# Designing a minibinder for a Halococcus DUF5615 domain-containing protein

This site on the DUF5615 domain-containing protein from Halococcus mixes aromatic and aliphatic side chains with aspartates and glutamates. A binder has to cover the nonpolar surface while leaving each carboxylate with either water or a polar partner.

Target sequence: MAYRILCDENVDPHTVQYLEREGHEAIHVGQALALGVDDHEVAAYAHENEMVILTNDTDFLDPSLHPDRTVLFYTNNRIPAYELAALVAELTEYYPSQNDLPDELYLAEKNG

Starting minibinder, 71 residues: QPRPLTAEEQAIYEEVKARLEERLAEVRAEGDTARVRIKAAELLTALHKAERGRKRGISAELFRLHRRYVQ

This is the structural model for those sequences.
Amino acid sequence: MAYRILCDENVDPHTVQYLEREGHEAIHVGQALALGVDDHEVAAYAHENEMVILTNDTDFLDPSLHPDRTVLFYTNNRIPAYELAALVAELTEYYPSQNDLPDELYLAEKNG
Amino acid sequence: QPRPLTAEEQAIYEEVKARLEERLAEVRAEGDTARVRIKAAELLTALHKAERGRKRGISAELFRLHRRYVQ
Repeated sequence: MAYRILCDENVDPHTVQYLEREGHEAIHVGQALALGVDDHEVAAYAHENEMVILTNDTDFLDPSLHPDRTVLFYTNNRIPAYELAALVAELTEYYPSQNDLPDELYLAEKNG
Repeated sequence: QPRPLTAEEQAIYEEVKARLEERLAEVRAEGDTARVRIKAAELLTALHKAERGRKRGISAELFRLHRRYVQ
């Protein structure tokens, strides 16, 4: 039921706490690795640790980064952290396990 | 960096984009429930992948999307 989420460098770090409040495991890449690591390293770390990547960087849609990655992405870099976490929380009603998630999924805001 | 699309690839991209936008409008007209937002999210994902395929010249992605959403 709970997802294991790796928040990419540009994700608001407060998102971690909101995700945890929603029942997920979460860590920011700045804490798990370091800031400035390349996308290949982020994807490899996520795969090795069975994590779903949360990012606003559409370069993560590139399958050449890692063949077996799961990416939740958004495009509004001003989205409030609590709202981003709420979008992730809604997914569990339709994807009960993170293994049910498609390889990539856009997190659409209510108002688009 | 980005590779220009062939005429065939550009036509495929345009068909995919038009079909996805049409379907997205239909889905959004259904309301504003979590179920509708999930359906829209899947279509928006496909639109983002189509745009990336267009920008990067990834013909395989464009043809896959065309098969799934247009055919």

All structures and outcomes here are computed, so every statement about binding is a prediction from a modelled interface, not a measurement. The binder meets the target through helix 2. Each mutant is made from the parent, the best binder design up to that point.

## Arg28→Phe + Arg37→Glu

Binder Arg28, in helix 1, has no lasting target contact, while Arg37, in helix 2, pairs with target Glu90 and lies against Lys110. With both changes, recognition is predicted to deteriorate sharply. The model finds no reliable binding mode. Replacing a salt bridge with two facing carboxylates is the likely cause, though the changes are not tested separately.

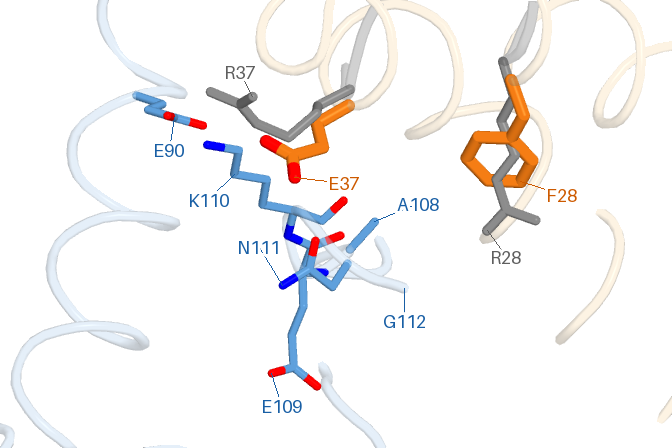
Arg37→Glu + Arg28→Phe overlaid on the parent's pose near target Glu90 and Lys110, with old side chains gray, new ones orange and target residues blue. Dashes in these pictures mark polar contacts in a single prediction; some don't hold up in repeat predictions, and the text doesn't count them.

## Glu42→Met

Binder Glu42, in helix 2, hydrogen bonds to target Tyr95. Per the model, methionine probably enhances recognition, and this mutant becomes the parent. Met42 gives up the hydrogen bond and rests on target Pro102 and Leu105, while binder Ala34 gains contact with target Tyr94. This nonpolar patch seems to suit an aliphatic chain better than a carboxylate, which is costly to strip of water.

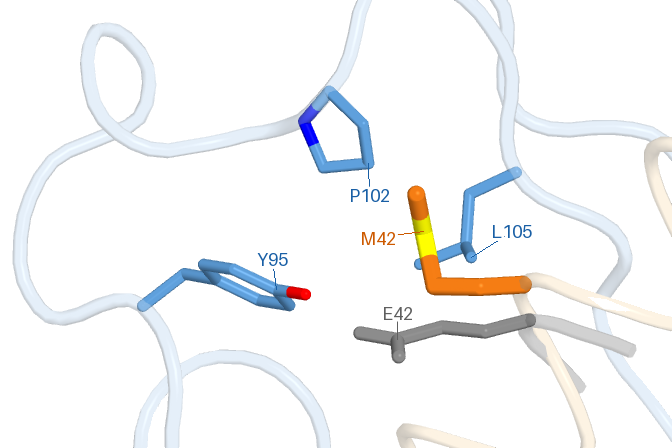
Glu42→Met beside target Tyr95, Pro102 and Leu105.

## Met42→Leu + His48→Phe

Binder Met42 touches target Pro102 and Leu105, and His48, further along helix 2, touches target Phe73 and Tyr106. This mutant should bind more tightly in the model, and both changes are carried forward. Leu42 keeps the same partners, Phe48 adds target Thr75, and binder Ala34 reaches target Glu90. A less polar ring plausibly suits the aromatic patch, but either change could account for the gain.

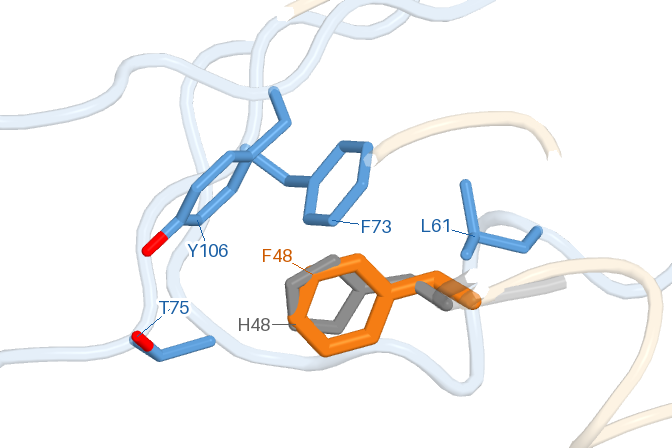
His48→Phe among target Leu61, Phe73, Thr75 and Tyr106.

## Ile38→Trp

Binder Ile38, in helix 2, nestles against target Leu91, Tyr94 and Tyr95. Predicted binding after this change is much weaker. No convincing complex forms, probably because the indole is too large for the space that isoleucine fills.

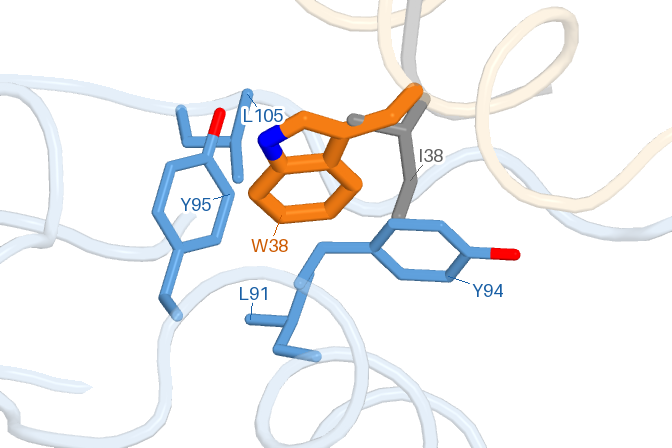
Ile38→Trp overlaid on the parent's pose near target Leu91, Tyr94 and Tyr95.

## Ala41→Glu

Binder Ala41, in helix 2, only grazes target Leu105 and Tyr106. Compared with the parent, the glutamate mutant shows a large loss of predicted affinity. Its placement is uncertain, which suggests that the light contact leaves no room for a longer, charged side chain.

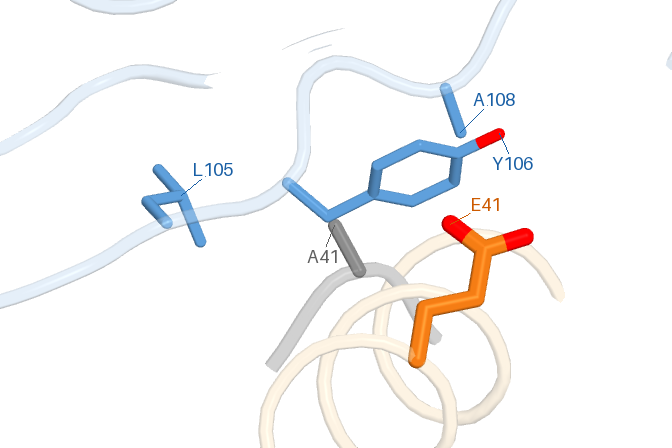
Ala41→Glu overlaid on the parent's pose near target Leu105, Tyr106 and Ala108.

## Ala34→Ser + Phe48→Leu

Binder Ala34, early in helix 2, contacts target Glu90 and Tyr94, and binder Phe48 covers target Phe73, Thr75 and Tyr106. Should both be changed, recognition is expected to deteriorate greatly. The model cannot settle on an orientation. Loss of aromatic packing, the added hydroxyl or both may be responsible.

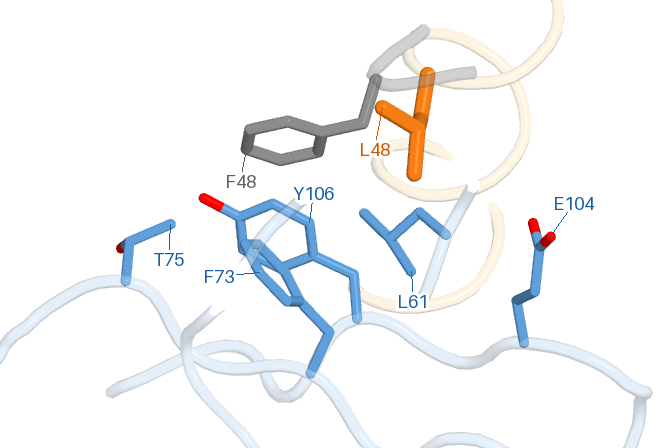
Phe48→Leu with target Phe73, Thr75 and Tyr106.

## Arg37→Tyr

Binder Arg37 forms a salt bridge with target Glu90 but also sits against the like-charged Lys110. Per the model, tyrosine probably impairs recognition severely. No dependable complex emerges, so the salt bridge appears to be worth more than any relief from repulsion, although the rigid ring may also fit poorly.

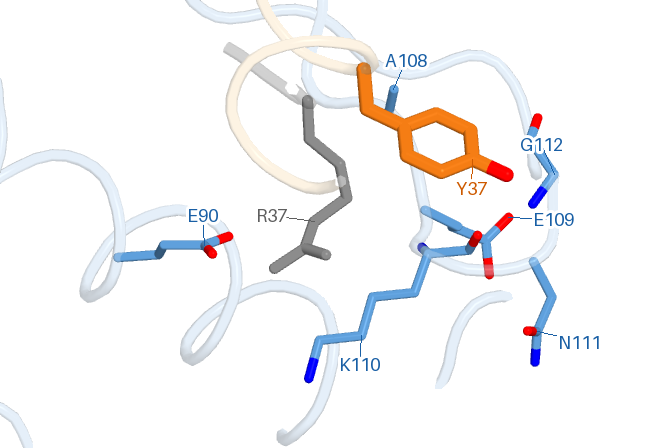
Arg37→Tyr overlaid on the parent's pose near target Glu90, Ala108 and Lys110.

## Ala41→Gly

The methyl group of binder Ala41 lies where helix 2 brushes target Leu105 and Tyr106. The glycine mutant is expected to bind far more tightly, and it becomes the parent. Gly41 still touches those residues only lightly, while binder Arg37 gains contact with target Ala108. The contacts alone do not explain so large a gain. Removing the methyl may let the helix sit closer to the target strand, outweighing glycine's usual cost to helix stability.

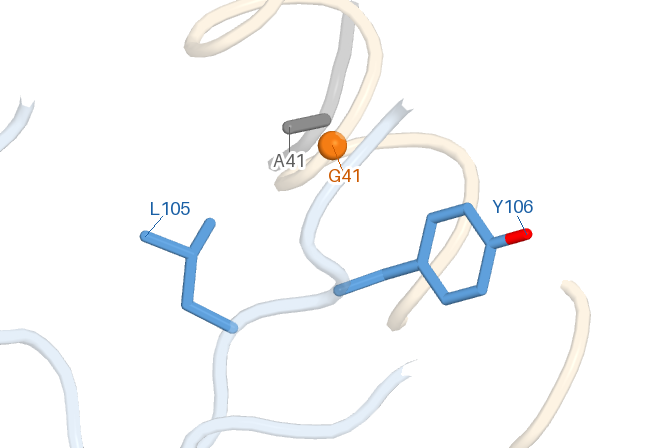
Ala41→Gly opposite target Leu105 and Tyr106.

## Gly41→Arg

Binder Gly41 makes slight contact with target Leu105 and Tyr106. Computed binding with arginine here is far weaker. The mutant has no well-defined place on the target, consistent with a long side chain wedging helix and strand apart. Since glutamate also fares badly, the sign of the charge is unlikely to be the issue.

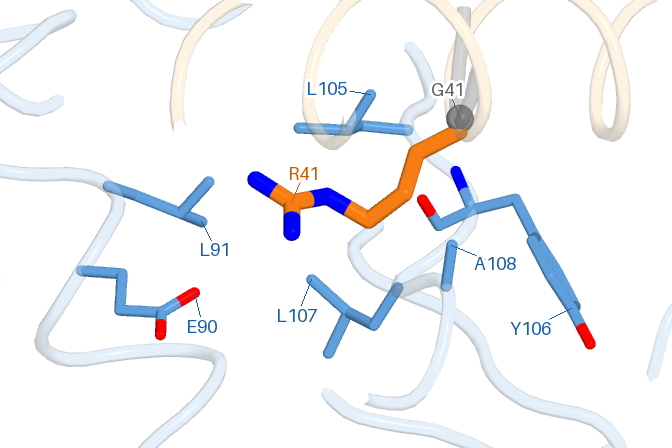
Gly41→Arg overlaid on the parent's pose near target Glu90, Leu105 and Tyr106.

## Leu42→Arg + Arg52→Gln

Binder Leu42 rests on target Pro102 and Leu105, and Arg52, late in helix 2, forms salt bridges with target Asp59 and Asp62. The mutant is predicted to bind about as well as the parent, which is retained. Arg42 hydrogen bonds to target Tyr95, and Gln52 to the backbone of target Thr58. Binder Phe48 and Arg56 gain contacts with target Leu61 and Asp62, respectively. The new interactions may offset the lost ones, or both positions may simply be tolerant.

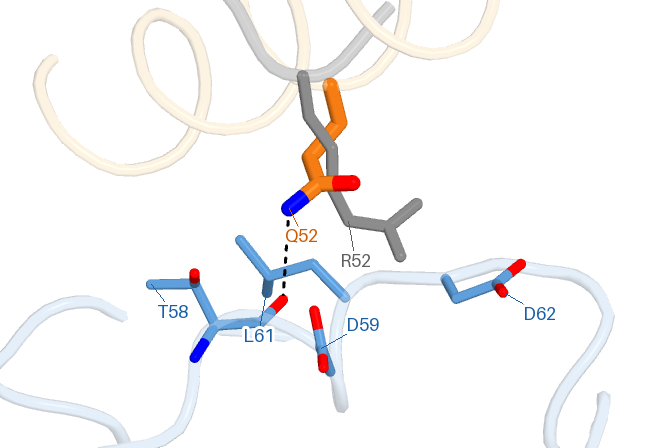
Arg52→Gln beside target Thr58, Asp59 and Asp62.

## Asp32→Ser + Leu42→Ile

Binder Asp32, in a loop, just reaches target Asn111, while binder Leu42 lies on target Pro102 and Leu105. This mutant shows essentially no change in modelled affinity, and the parent stays. Ser32 has no persistent contact, and Ile42 only skims target Tyr95 and Leu105. Neither the loop contact nor leucine's exact shape seems essential.

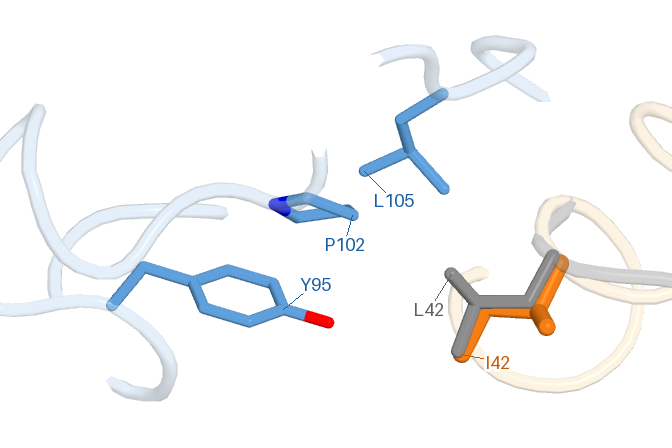
Leu42→Ile beside target Tyr95, Pro102 and Leu105.

## Leu42→Pro

Binder Leu42 meets target Pro102 and Leu105 from well within helix 2. With proline here, recognition is predicted to deteriorate steeply. The model gives no trustworthy arrangement. Proline lacks the amide hydrogen that a helix needs, so it probably distorts the segment carrying the interface.

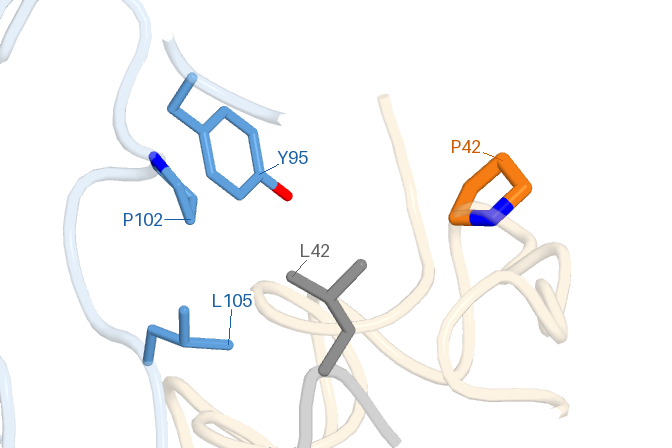
Leu42→Pro overlaid on the parent's pose near target Tyr95, Pro102 and Leu105.

## Ile38→Gly

Binder Ile38 fills the space between target Leu91, Tyr94 and Tyr95. According to the model, glycine probably impairs recognition greatly. Gly38 loses these contacts and merely grazes target Leu105, while binder Arg35 gains a backbone hydrogen bond with target Tyr94. That bond apparently cannot make up for the lost hydrophobic packing.

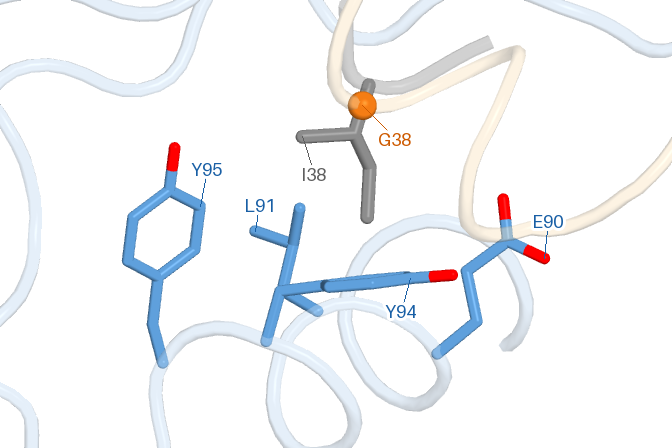
Ile38→Gly among target Glu90, Leu91, Tyr94 and Tyr95.

## Ile38→Phe

Here an aromatic ring replaces the binder's branched side chain against target Leu91, Tyr94 and Tyr95. Predicted binding is much weaker. Phe38 keeps target Leu91 and Tyr94 but trades Tyr95 for Glu90. Taken with tryptophan and glycine, this suggests that the pocket selects for size and shape as well as hydrophobicity.

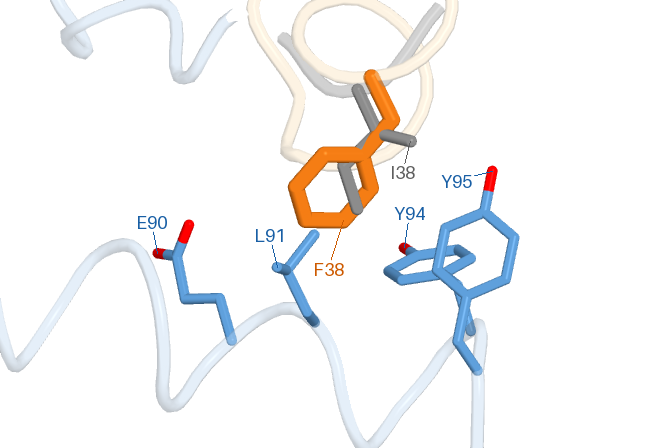
Ile38→Phe among target Glu90, Leu91, Tyr94 and Tyr95.

## Arg52→Gly

Binder Arg52 pairs with target Asp59 and Asp62. The glycine mutant is expected to bind about as well as the parent, and it is not carried forward. Gly52 makes no stable contact, while binder Arg56 now leans on target Asp62. The lost salt bridges may contribute little in water, or Arg56 may partly compensate.

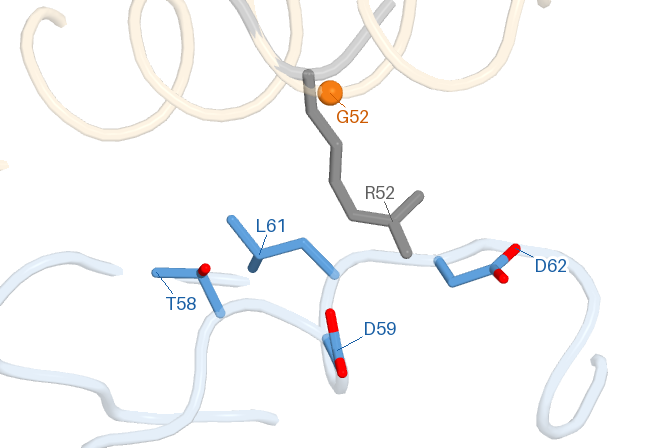
Arg52→Gly beside target Thr58, Asp59 and Asp62.

## Thr45→Phe

Binder Thr45, midway along helix 2, touches target Phe73 and Glu104 and hydrogen bonds to the backbone of Tyr106. Relative to the parent, this mutant shows a large drop in computed affinity. It cannot be placed with confidence. Phenylalanine has no hydroxyl for that bond and probably crowds the target strand as well.

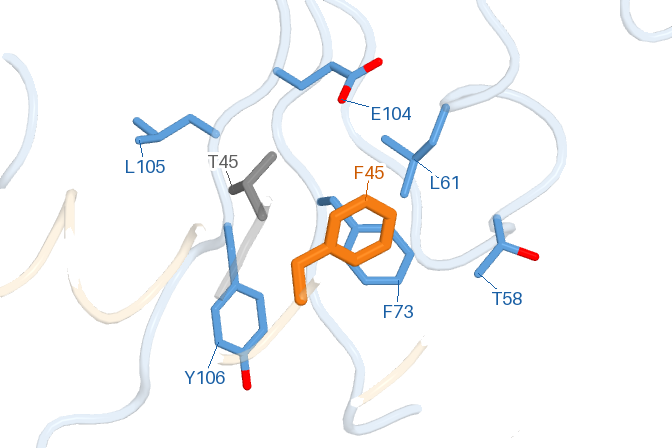
Thr45→Phe with target Phe73, Glu104 and Tyr106.

## Ala41→Gly + Glu42→Leu + His48→Phe

The best design overall carries these changes and is predicted to bind far better than the start, with a confidently modelled interface.

Final sequence: QPRPLTAEEQAIYEEVKARLEERLAEVRAEGDTARVRIKAGLLLTALFKAERGRKRGISAELFRLHRRYVQ

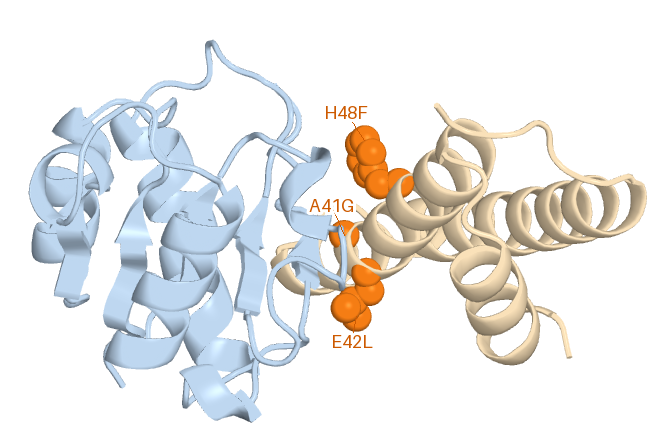
The final complex, with the target pale blue, the binder pale orange and the side chains that differ from the start as orange spheres.

## What this target wants from a binder

The predictions favor an unbroken helix with glycine at binder position 41, opposite target Leu105 and Tyr106. Around it, they favor arginine at 37 to pair with target Glu90, isoleucine at 38 to fit against target Leu91, Tyr94 and Tyr95, and threonine at 45 to bond with the target backbone. Phenylalanine at 48 appears to suit target Phe73 and Tyr106, although no mutant isolates its effect.

Binder position 42 is more permissive: methionine fares better than glutamate, and leucine, isoleucine and arginine are accepted alongside other changes. Binder Arg52 appears dispensable despite its salt bridges. The predictions disfavor long, charged side chains at 41, aromatic rings or glycine at 38, loss of the arginine at 37, a bulky ring at 45 and proline at 42.